# Antibody recognition of a DUF3806 domain-containing protein

The target is a DUF3806 domain-containing protein: MQVHLNPPLEPGSAPQLAAAIVAAAADISDAALDYSPESIDVVEDIVDGFRAEGVSSEEMAESLVGFGCYLGEIVTRHIGGAWRPTTAAHPTTAPFIVVLPDARECHPIDWVFSRLESGAAFSIRDLYAAAAVGGADSGLAAEEALE

The starting antibody Fv, numbered sequentially along each chain: VH: EVQLVESGGGLVQPGGSLRLSCAASGFTFSDYPMNWVRQAPGKGLEWVGEIRNFLGRYTTHYAESVKGRFTISRDDSKNSLYLQMNSLKTEDTAVYYCARDKPFFPEPGDEDYDGGPWGQGTTVTVSS VL: DIVMTQTPLSLSVTPGQPASISCKSSQSLNKLLLSKPLNWVLQKPGQSPQRLIYEVSNRDSGVPDRFSGSGSGTDFTLKISRVEAEDVGVYYCMQTLFPHTFGQGTKLEIK

The predicted pose of the binder on its target:
């Protein structure tokens, strides 16, 4: 349990953390965060704005977790799957992830941290698109290669 | 329990160099950004700089007063933080503290410490 | 650089009475959404600094509940509901955007 987030960092908290970032971001975007796949562009634009101002992931870690939970909610609503504790300990891996219906793993929290740290070359939209491809190709490998 | 122990302070002439060390124990050092903070005699606290952890790609930030002269580094395998101070000025005379910053994902129990993660400090005196 | 301004710079309090320290930033600190980049640090006489409050209002482990932090935007406050002798020292607010900056400090003494 993490004292600087409410609710705590656990899989069951992800919908509430997503709702928190949606509420906090309401005044800074011309487009609403409406849990649509199209709103991924809005998340990328917001994160790029903070990167352009020189904000570090340490400075806004809570907000990056919130955006990650928001992206994971987009995944669960439009692709399927569920939030689960991460199965592999890793110093840079968030404590929970989305497991897709075909058992592939999505790391939406880590996607947002990587976008802030690496910039526009790191495409959250491409990772979402790869998650959406339901077993016709080997889409999961691209997500794992990024971190 | 969390401990940070600074060392390497001493007396040095203007224009000289010193390297400070900070030994960390009682927490997962590699999870934390680390700071150097200094306090001139009879003055308030002044932030010197920060080095981020692996997630932050080990990038550094510095106060304008030390930029170009000071270099922060870390060795996660040795749980150690370093401050290389070059071209020292009398204005750099201070007690130097190391401190950890907010973790990305705090481990259970990391918040059961009794007053924060500051070291005892090491004194740097820059004098002719 | 964001300038942090504390008031008062010195405070003398009768034991058992409340104390309040104001901290104002030269720029709003609200821009980081869920992140709240304002801490309070205490340096007791002859000791190293210690963090009391992080992210505006969260007490560090072991910090008594008579300490509370509040505020947003540019205006932040540390309150001590009942000052005790052990609370003597210099209190600093610190903002944690880069570059990090401290207030000038508020010296708390027992009257």
């Amino acid at each position: 349990m993490q004292v600087h987030l409410n609710p705590p960092l656990e899989p069951g908290s992800a919908p509430q953390l997503a709702a928190a970032i949606v509420a906090a971001a309401a005044d800074i975007s011309d487009a609403a965060l409406d849990y649509s796949p199209e709103s991924i562009d809005v998340v990328e634009d917001i994160v790029d704005g903070f990167r352009a101002e020189g904000v570090s992931s340490e400075e806004m870690a809570e907000s990056l977790v919130g955006f990650g939970c928001y992206l994971g909610e987009i995944v669960t609503r439009h692709i399927g799957g569920a939030w689960r504790p991460t199965t592999a300990a890793h110093p840079t891996t968030a404590p929970f992830i989305v497991v897709l219906p075909d058992a592939r793993e999505c790391h939406p929290i880590d996607w947002v941290f990587s976008r802030l740290e690496s910039g526009a070359a790191f495409s959250i939209r491409d990772l979402y698109a790869a998650a959406a491809v339901g077993g016709a190709d080997s889409g999961l490998a691209a997500e794992e290669a990024l971190e | 329990e969390v401990q940070l122990v600074e060392s390497g302070g001493g007396l040095v002439q203007p224009g000289g160099s010193l390297r400070l060390s900070c030994a960390a124990s009682g927490f997962t050092f590699s999870d934390y950004p680390m700071n150097w903070v200094r306090q001139a005699p009879g003055k308030g606290l002044e932030w010197v700089g920060e080095i981020r952890n692996f997630l932050g790609r080990y990038t550094t930030h510095y106060a304008e007063s030390v930029k170009g002269r000071f270099t922060i580094s870390r060795d996660d395998s040795k749980n150690s933080l370093y401050l290389q101070m070059n071209s020292l000025k009398t204005e750099d005379t201070a007690v130097y503290y190391c401190a950890r910053d907010k973790p990305f994902f705090p481990e259970p129990g990391d918040e059961d410490y009794d007053g924060g993660p500051w070291g005892q400090g090491t004194t740097v005196t820059v004098s002719s | 650089d964001i300038v942090m301004t504390q008031t008062p710079l010195s405070l003398s309090v009768t034991p058992g009475q409340p104390a309040s320290i104001s901290c104002k930033s030269s720029q709003s600190l609200n821009k980081l959404l869920l992140s709240k980049p304002l801490n309070w640090v205490l340096q007791k006489p002859g000791q190293s600094p210690q963090r009391l409050i992080y992210e505006v209002s969260n007490r560090d482990s072991g910090v008594p509940d008579r300490f509370s932090g509040s505020g947003s935007g540019t205006d932040f406050t540390l309150k001590i509901s009942r000052v005790e002798a052990e609370d003597v020292g210099v209190y600093y607010c610190m903002q944690t955007l880069f570059p990090h900056t401290f207030g000038q400090g508020t010296k708390l003494e027992i009257k």

All structures and shifts in binding described here are computed predictions, unconfirmed by experiment.

## Step 1: light S35K

Light Ser35, in CDR-L1, hydrogen-bonds to target Glu62 and to the backbone of target Glu59. With lysine in its place, the design underperforms in silico, and the starting Fv remains the incumbent. No reliable pose emerges. A positive charge might seem to suit this acidic patch, but lysine probably cannot reproduce serine's short-range bonds.

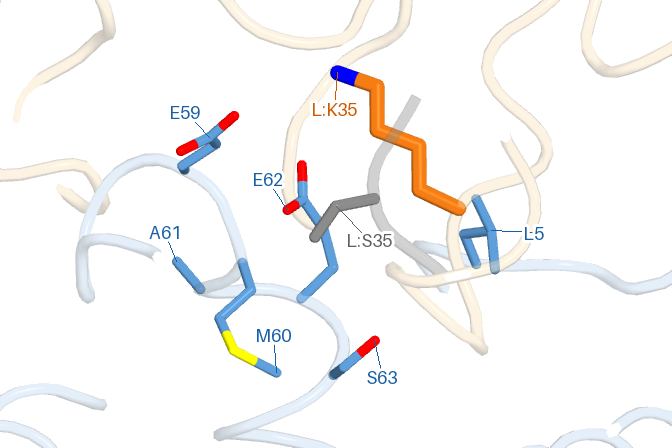
Light S35K, with the old side chain gray, the new one orange and target residues, including Glu59 and Glu62, blue. Here and below, any dashes link polar atoms that lie close in one sampled model; the text follows the consensus of the predictions, so the two can differ.

## Step 2: light K31Y

Tyrosine replaces light Lys31, a CDR-L1 residue that forms a salt bridge with target Glu53. The variant underperforms the incumbent by a wide margin in silico. Its placement is uncertain, but a neutral ring cannot keep the ion pair, which may help position the loop.

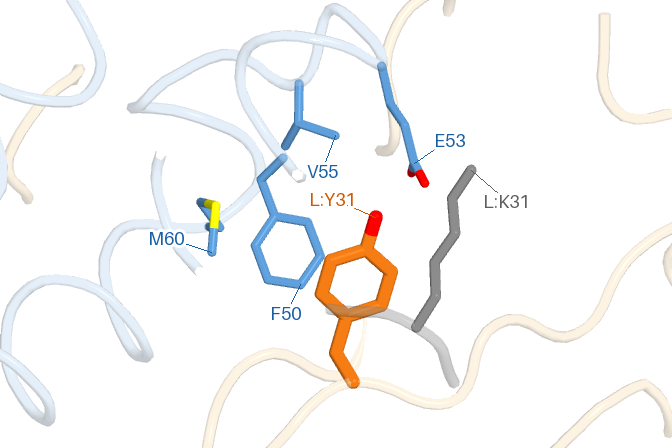
Light K31Y, laid onto the earlier design's pose, near target Phe50, Glu53, Val55 and Met60.

## Step 3: light L33I

Light Leu33 of CDR-L1 sits among target Ile21, Ala24, Ile28, Phe50, Ser63 and Phe67, a largely hydrophobic pocket between helices. Its isomer isoleucine heavily underperforms in silico and is dropped. The complex cannot be modelled with confidence, so a poor fit of the β-branched side chain is only a conjecture.

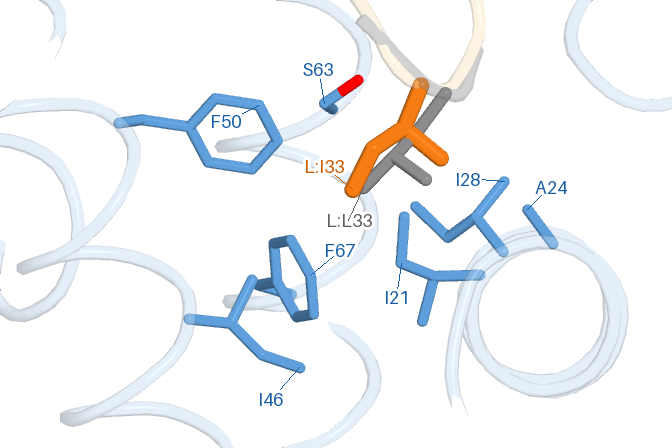
Light L33I among target Ile21, Ala24, Ile28, Phe50 and Phe67.

## Step 4: light L34F

Next along the loop, light Leu34 touches target Ala20, Ile21, Ala24, Glu62 and Ser63, and its backbone hydrogen-bonds to that serine. In silico, phenylalanine here greatly underperforms the incumbent. No dependable contacts can be assigned, though the ring may be too bulky for the space leucine fills.

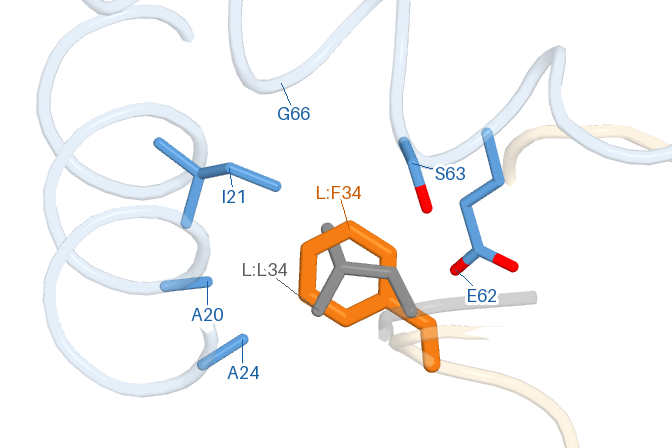
Light L34F beside target Ala20, Ile21, Ala24, Glu62 and Ser63.

## Step 5: light L32F

Light Leu32, also in CDR-L1, rests against target Phe50, Val55 and Glu59, with a backbone hydrogen bond to target Ser63. The change to phenylalanine sharply underperforms in silico, and leucine stays. The binding geometry is unresolved; extra bulk could push the loop's backbone away from its partner.

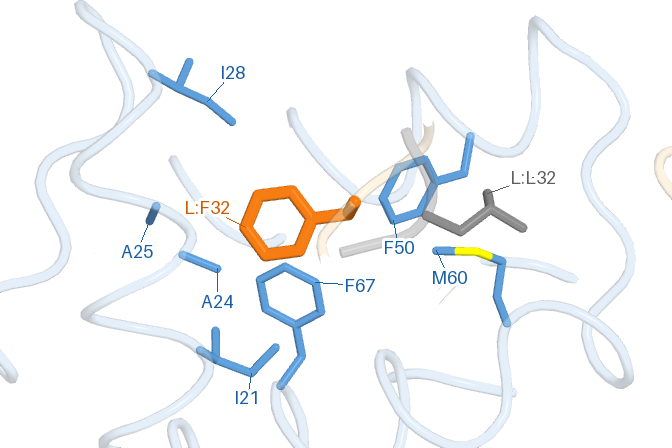
Light L32F with target Ile21, Ile28, Phe50, Met60 and Phe67.

## Step 6: heavy R52F

Heavy Arg52, in CDR-H2, lies against target Glu58 and forms a salt bridge with it. Phenylalanine at this position outperforms arginine in silico, and the variant becomes the incumbent.

The ring still touches Glu58, while the pose shifts and heavy Phe54 gains contact with target Phe113 and Glu117. The benefit may therefore be indirect, with new packing nearby outweighing the lost ion pair.

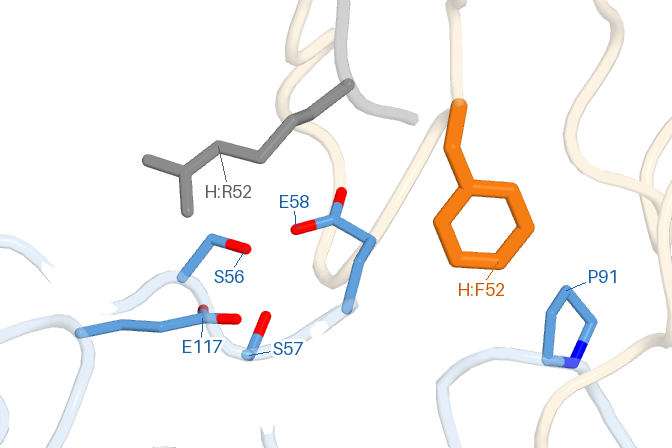
Heavy R52F near target Ser56, Ser57, Glu58, Pro91 and Glu117.

## Step 7: light L33I

Isoleucine again replaces light Leu33, which in the R52F incumbent contacts target Ile21, Ala24, Ile28, Phe50 and Phe67. This time the designs perform about equally in silico, and leucine is retained.

Isoleucine reaches the same pocket residues in a shifted pose. Heavy Phe54 trades target Glu117 for Leu9, Ala61 and Val65, and CDR-H3 loses some packing. The contrast with step 3 suggests that tolerance here depends on the rest of the interface.

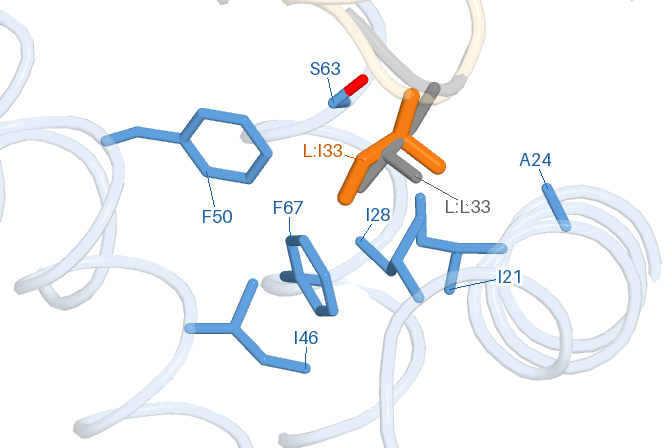
Light L33I surrounded by target Ile21, Ala24, Ile28, Ile46, Phe50 and Phe67.

## Step 8: heavy T59R

Heavy Thr59 of CDR-H2 only grazes target Glu58. An arginine here roughly matches the incumbent in silico and is not kept. It forms salt bridges with target Glu58 and Glu117 and a hydrogen bond with target Ser57. However, heavy Phe54 loses target Phe113 and Glu117, so the polar gains may be offset by lost packing.

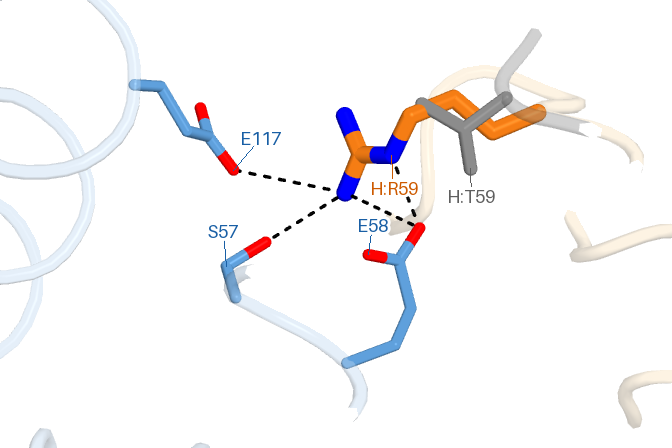
Heavy T59R with target Ser57, Glu58 and Glu117.

## Step 9: light L34F

In the R52F incumbent, light Leu34 contacts target Ala20, Ile21, Glu62 and Ser63 and retains its backbone bond to Ser63. Phenylalanine once more underperforms in silico, though less severely.

The ring extends to target Val3, Leu5 and Ala24, but the pose moves, the backbone bond disappears and heavy Phe104 loses target Phe113. Accommodating the larger side chain apparently costs more than its added contacts return.

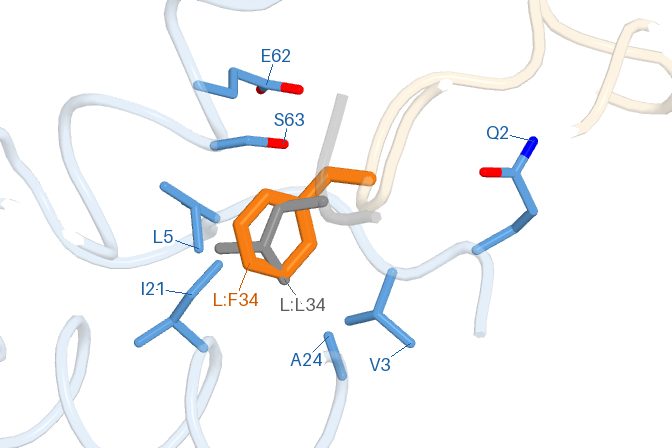
Light L34F among target Val3, Leu5, Ile21, Ala24, Glu62 and Ser63.

## Step 10: light L32G

Glycine removes the side chain of light Leu32, which now touches target Val55 and Glu59. Performance in silico is essentially unchanged, and the incumbent stands. That packing is gone, but the backbone bond to target Ser63 survives and heavy Phe105 picks up target Thr92. Position 32 seems to contribute mainly through its backbone.

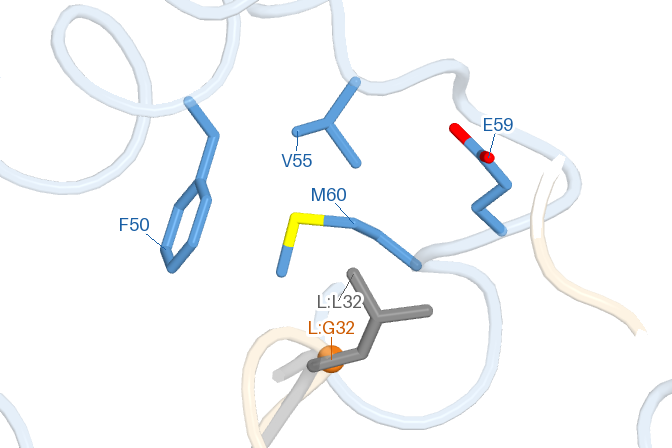
Light L32G near target Phe50, Val55, Glu59 and Met60.

## Step 11: light L34N

Asparagine, similar in size but polar, takes the place of light Leu34 against target Ala20, Ile21, Glu62 and Ser63. The result underperforms the incumbent drastically in silico.

The new residue finds no stable partner, and light Leu32 slides from target Val55 and Glu59 to Ile21, Ala24 and Ile28. Together with the phenylalanine results, this implies that position 34 needs both nonpolar character and moderate size to keep the loop in register.

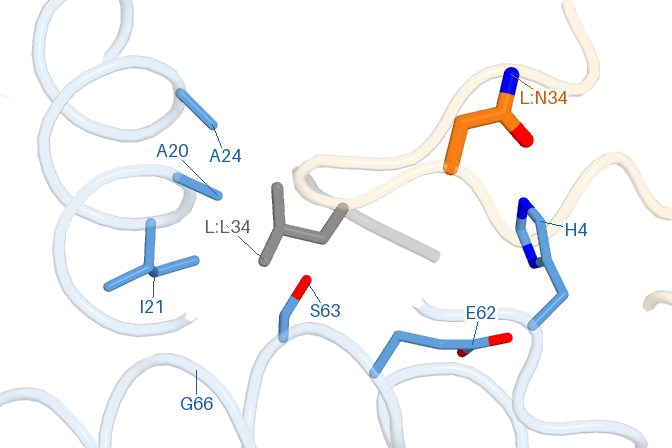
Light L34N beside target Ala20, Ile21, Ala24, Glu62 and Ser63.

## Step 12: light L32E

This change puts glutamate where light Leu32 meets target Val55 and Glu59. In silico it underperforms by a large margin and is discarded.

In an altered pose, the glutamate touches target Met60 and hydrogen-bonds to target Ser63, but lies close to target Glu62, while light Leu33 loses target Ala24. Charge repulsion is a likely cause. A position that can do without its side chain may still reject an acid or a bulky ring.

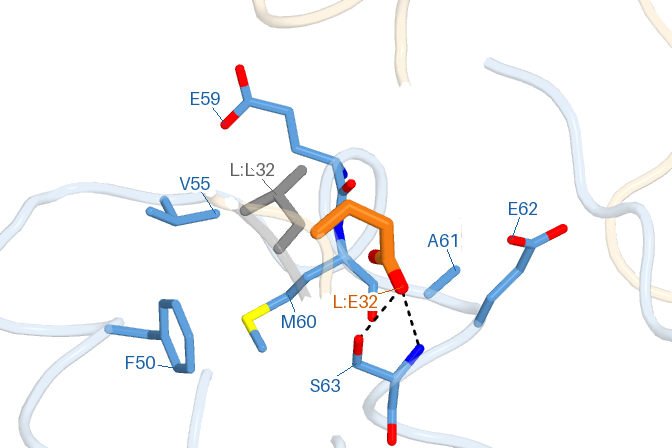
Light L32E with target Val55, Glu59, Met60, Glu62 and Ser63.

## Step 13: heavy F104P

Heavy Phe104, in CDR-H3, lies across target Ser57, Glu58, Ala61 and Phe113. Exchanging it for proline gives a design that outperforms the incumbent in silico, so heavy R52F+F104P is carried forward.

Proline keeps the Ala61 contact and makes a backbone hydrogen bond to target Asn6. As the pose adjusts, heavy Phe54 leaves target Glu117 for Leu9, Ala61 and Val65, and heavy Phe105 releases target Ala94 and Pro95. Phe54 makes the same exchange in step 7 without net benefit, so the new bond or a stiffer loop may be what matters.

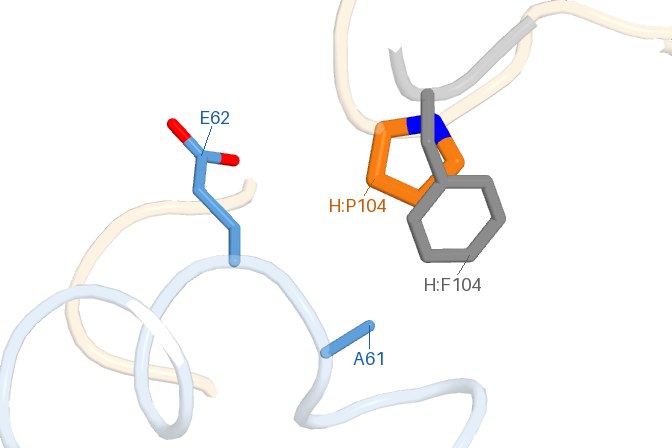
Heavy F104P, with the earlier binder laid onto the variant's pose, near target Ala61 and Glu62.

## Step 14: light Y54F

Light Tyr54, a framework residue, brushes target Leu5. Removing its hydroxyl leaves the design level with the incumbent in silico, and tyrosine stays. Phenylalanine makes the same marginal contact, suggesting that the hydroxyl adds little.

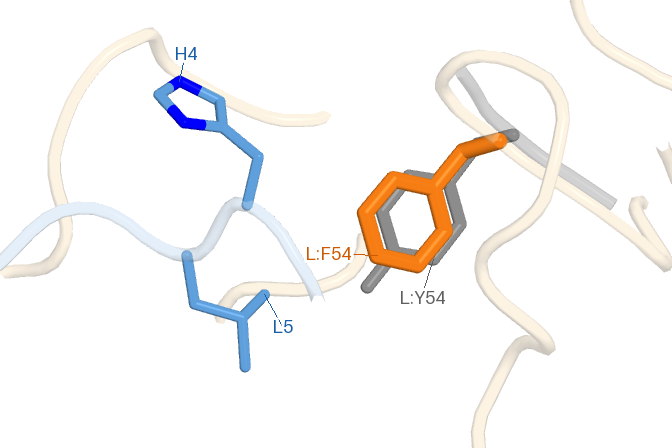
Light Y54F next to target His4 and Leu5.

## Step 15: light F98Y

Light Phe98 of CDR-L3 leans on target Glu58 and Glu59 and bonds to the latter through its backbone. Tyrosine performs comparably in silico and is not adopted.

The local contacts persist, as expected if the ring and backbone supply them. Elsewhere, gains and losses may cancel: light Leu34 regains its bond to target Ser63, while heavy Arg57 loses its links to target Thr92 and Asp110.

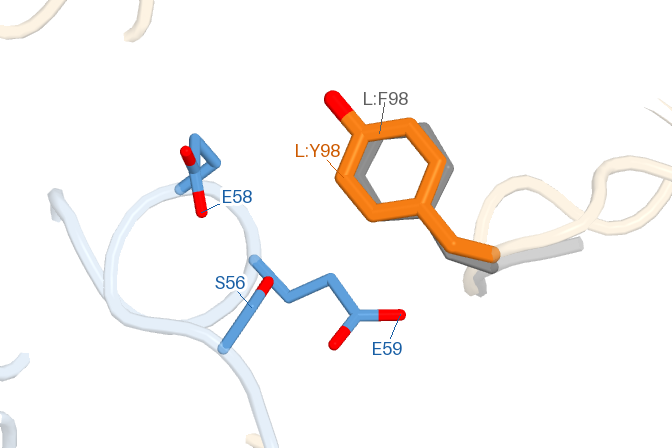
Light F98Y against target Ser56, Glu58 and Glu59.

## Step 16: heavy E50Y

Heavy Glu50, in CDR-H2, holds a negative charge near that of target Glu58. Replacing it with tyrosine makes little difference in silico, leaving the incumbent in place. Tyrosine has no lasting target contact, heavy Phe52 loses Glu58, and heavy Pro106 gains a backbone bond to target Leu9. Any relief from repulsion is perhaps balanced by the lost packing.

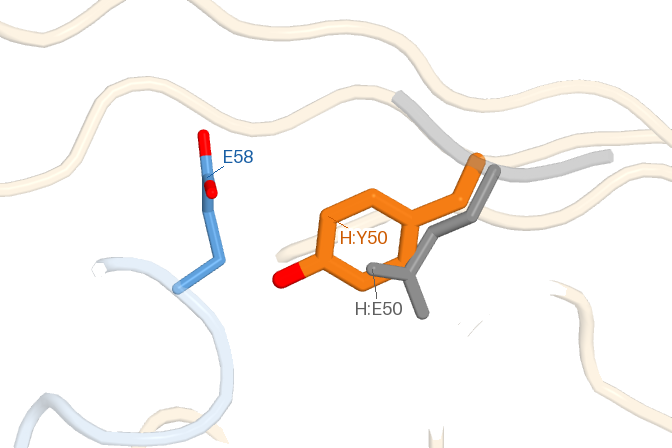
Heavy E50Y near target Glu58.

## The resulting design

The best design carries heavy R52F+F104P and far outperforms the starting Fv in silico, with an interface modelled at moderate confidence.

Its sequence: VH: EVQLVESGGGLVQPGGSLRLSCAASGFTFSDYPMNWVRQAPGKGLEWVGEIFNFLGRYTTHYAESVKGRFTISRDDSKNSLYLQMNSLKTEDTAVYYCARDKPPFPEPGDEDYDGGPWGQGTTVTVSS VL: DIVMTQTPLSLSVTPGQPASISCKSSQSLNKLLLSKPLNWVLQKPGQSPQRLIYEVSNRDSGVPDRFSGSGSGTDFTLKISRVEAEDVGVYYCMQTLFPHTFGQGTKLEIK

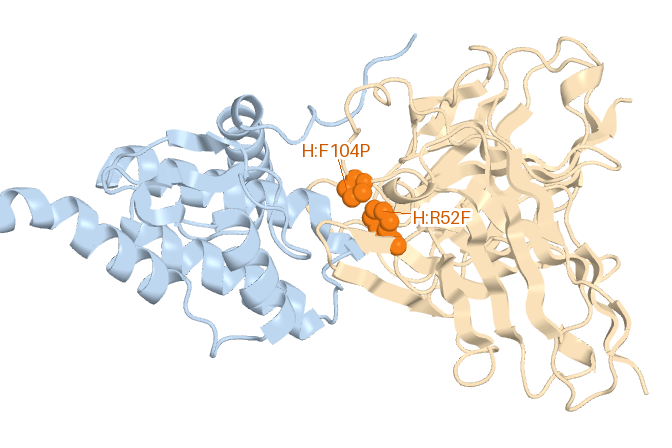
The whole final complex, with the target pale blue, the binder pale orange and the side chains of heavy R52F+F104P as orange spheres.

## What the target asks of a binder

The predictions favor an aliphatic CDR-L1 anchor on the target's helices. Light Leu33 fills the pocket of target Ile21, Ala24, Ile28, Phe50 and Phe67, where isoleucine is tolerated only after heavy R52F. Light position 34 prefers leucine to a ring or an amide. Light position 32 accepts leucine or glycine, both of which present the backbone to target Ser63.

Along the acidic stretch, the models favor close hydrogen bonds and aromatic packing: light Ser35 at target Glu62, light Phe98 (or tyrosine) at target Glu58 and Glu59, and heavy Phe52 at Glu58. They also favor proline at heavy position 104, in a pose where heavy Phe54 and Phe105 together cover target Leu9, Leu17, Ala61, Val65 and Phe113.

The changes predicted to weaken binding, and so to be avoided, lie in CDR-L1: chiefly phenylalanine or glutamate at light 32, phenylalanine or asparagine at light 34, lysine at light 35 and tyrosine in place of light Lys31. Adding salt bridges or removing a like-charge pair brings no computed gain here when neighboring packing is lost with it.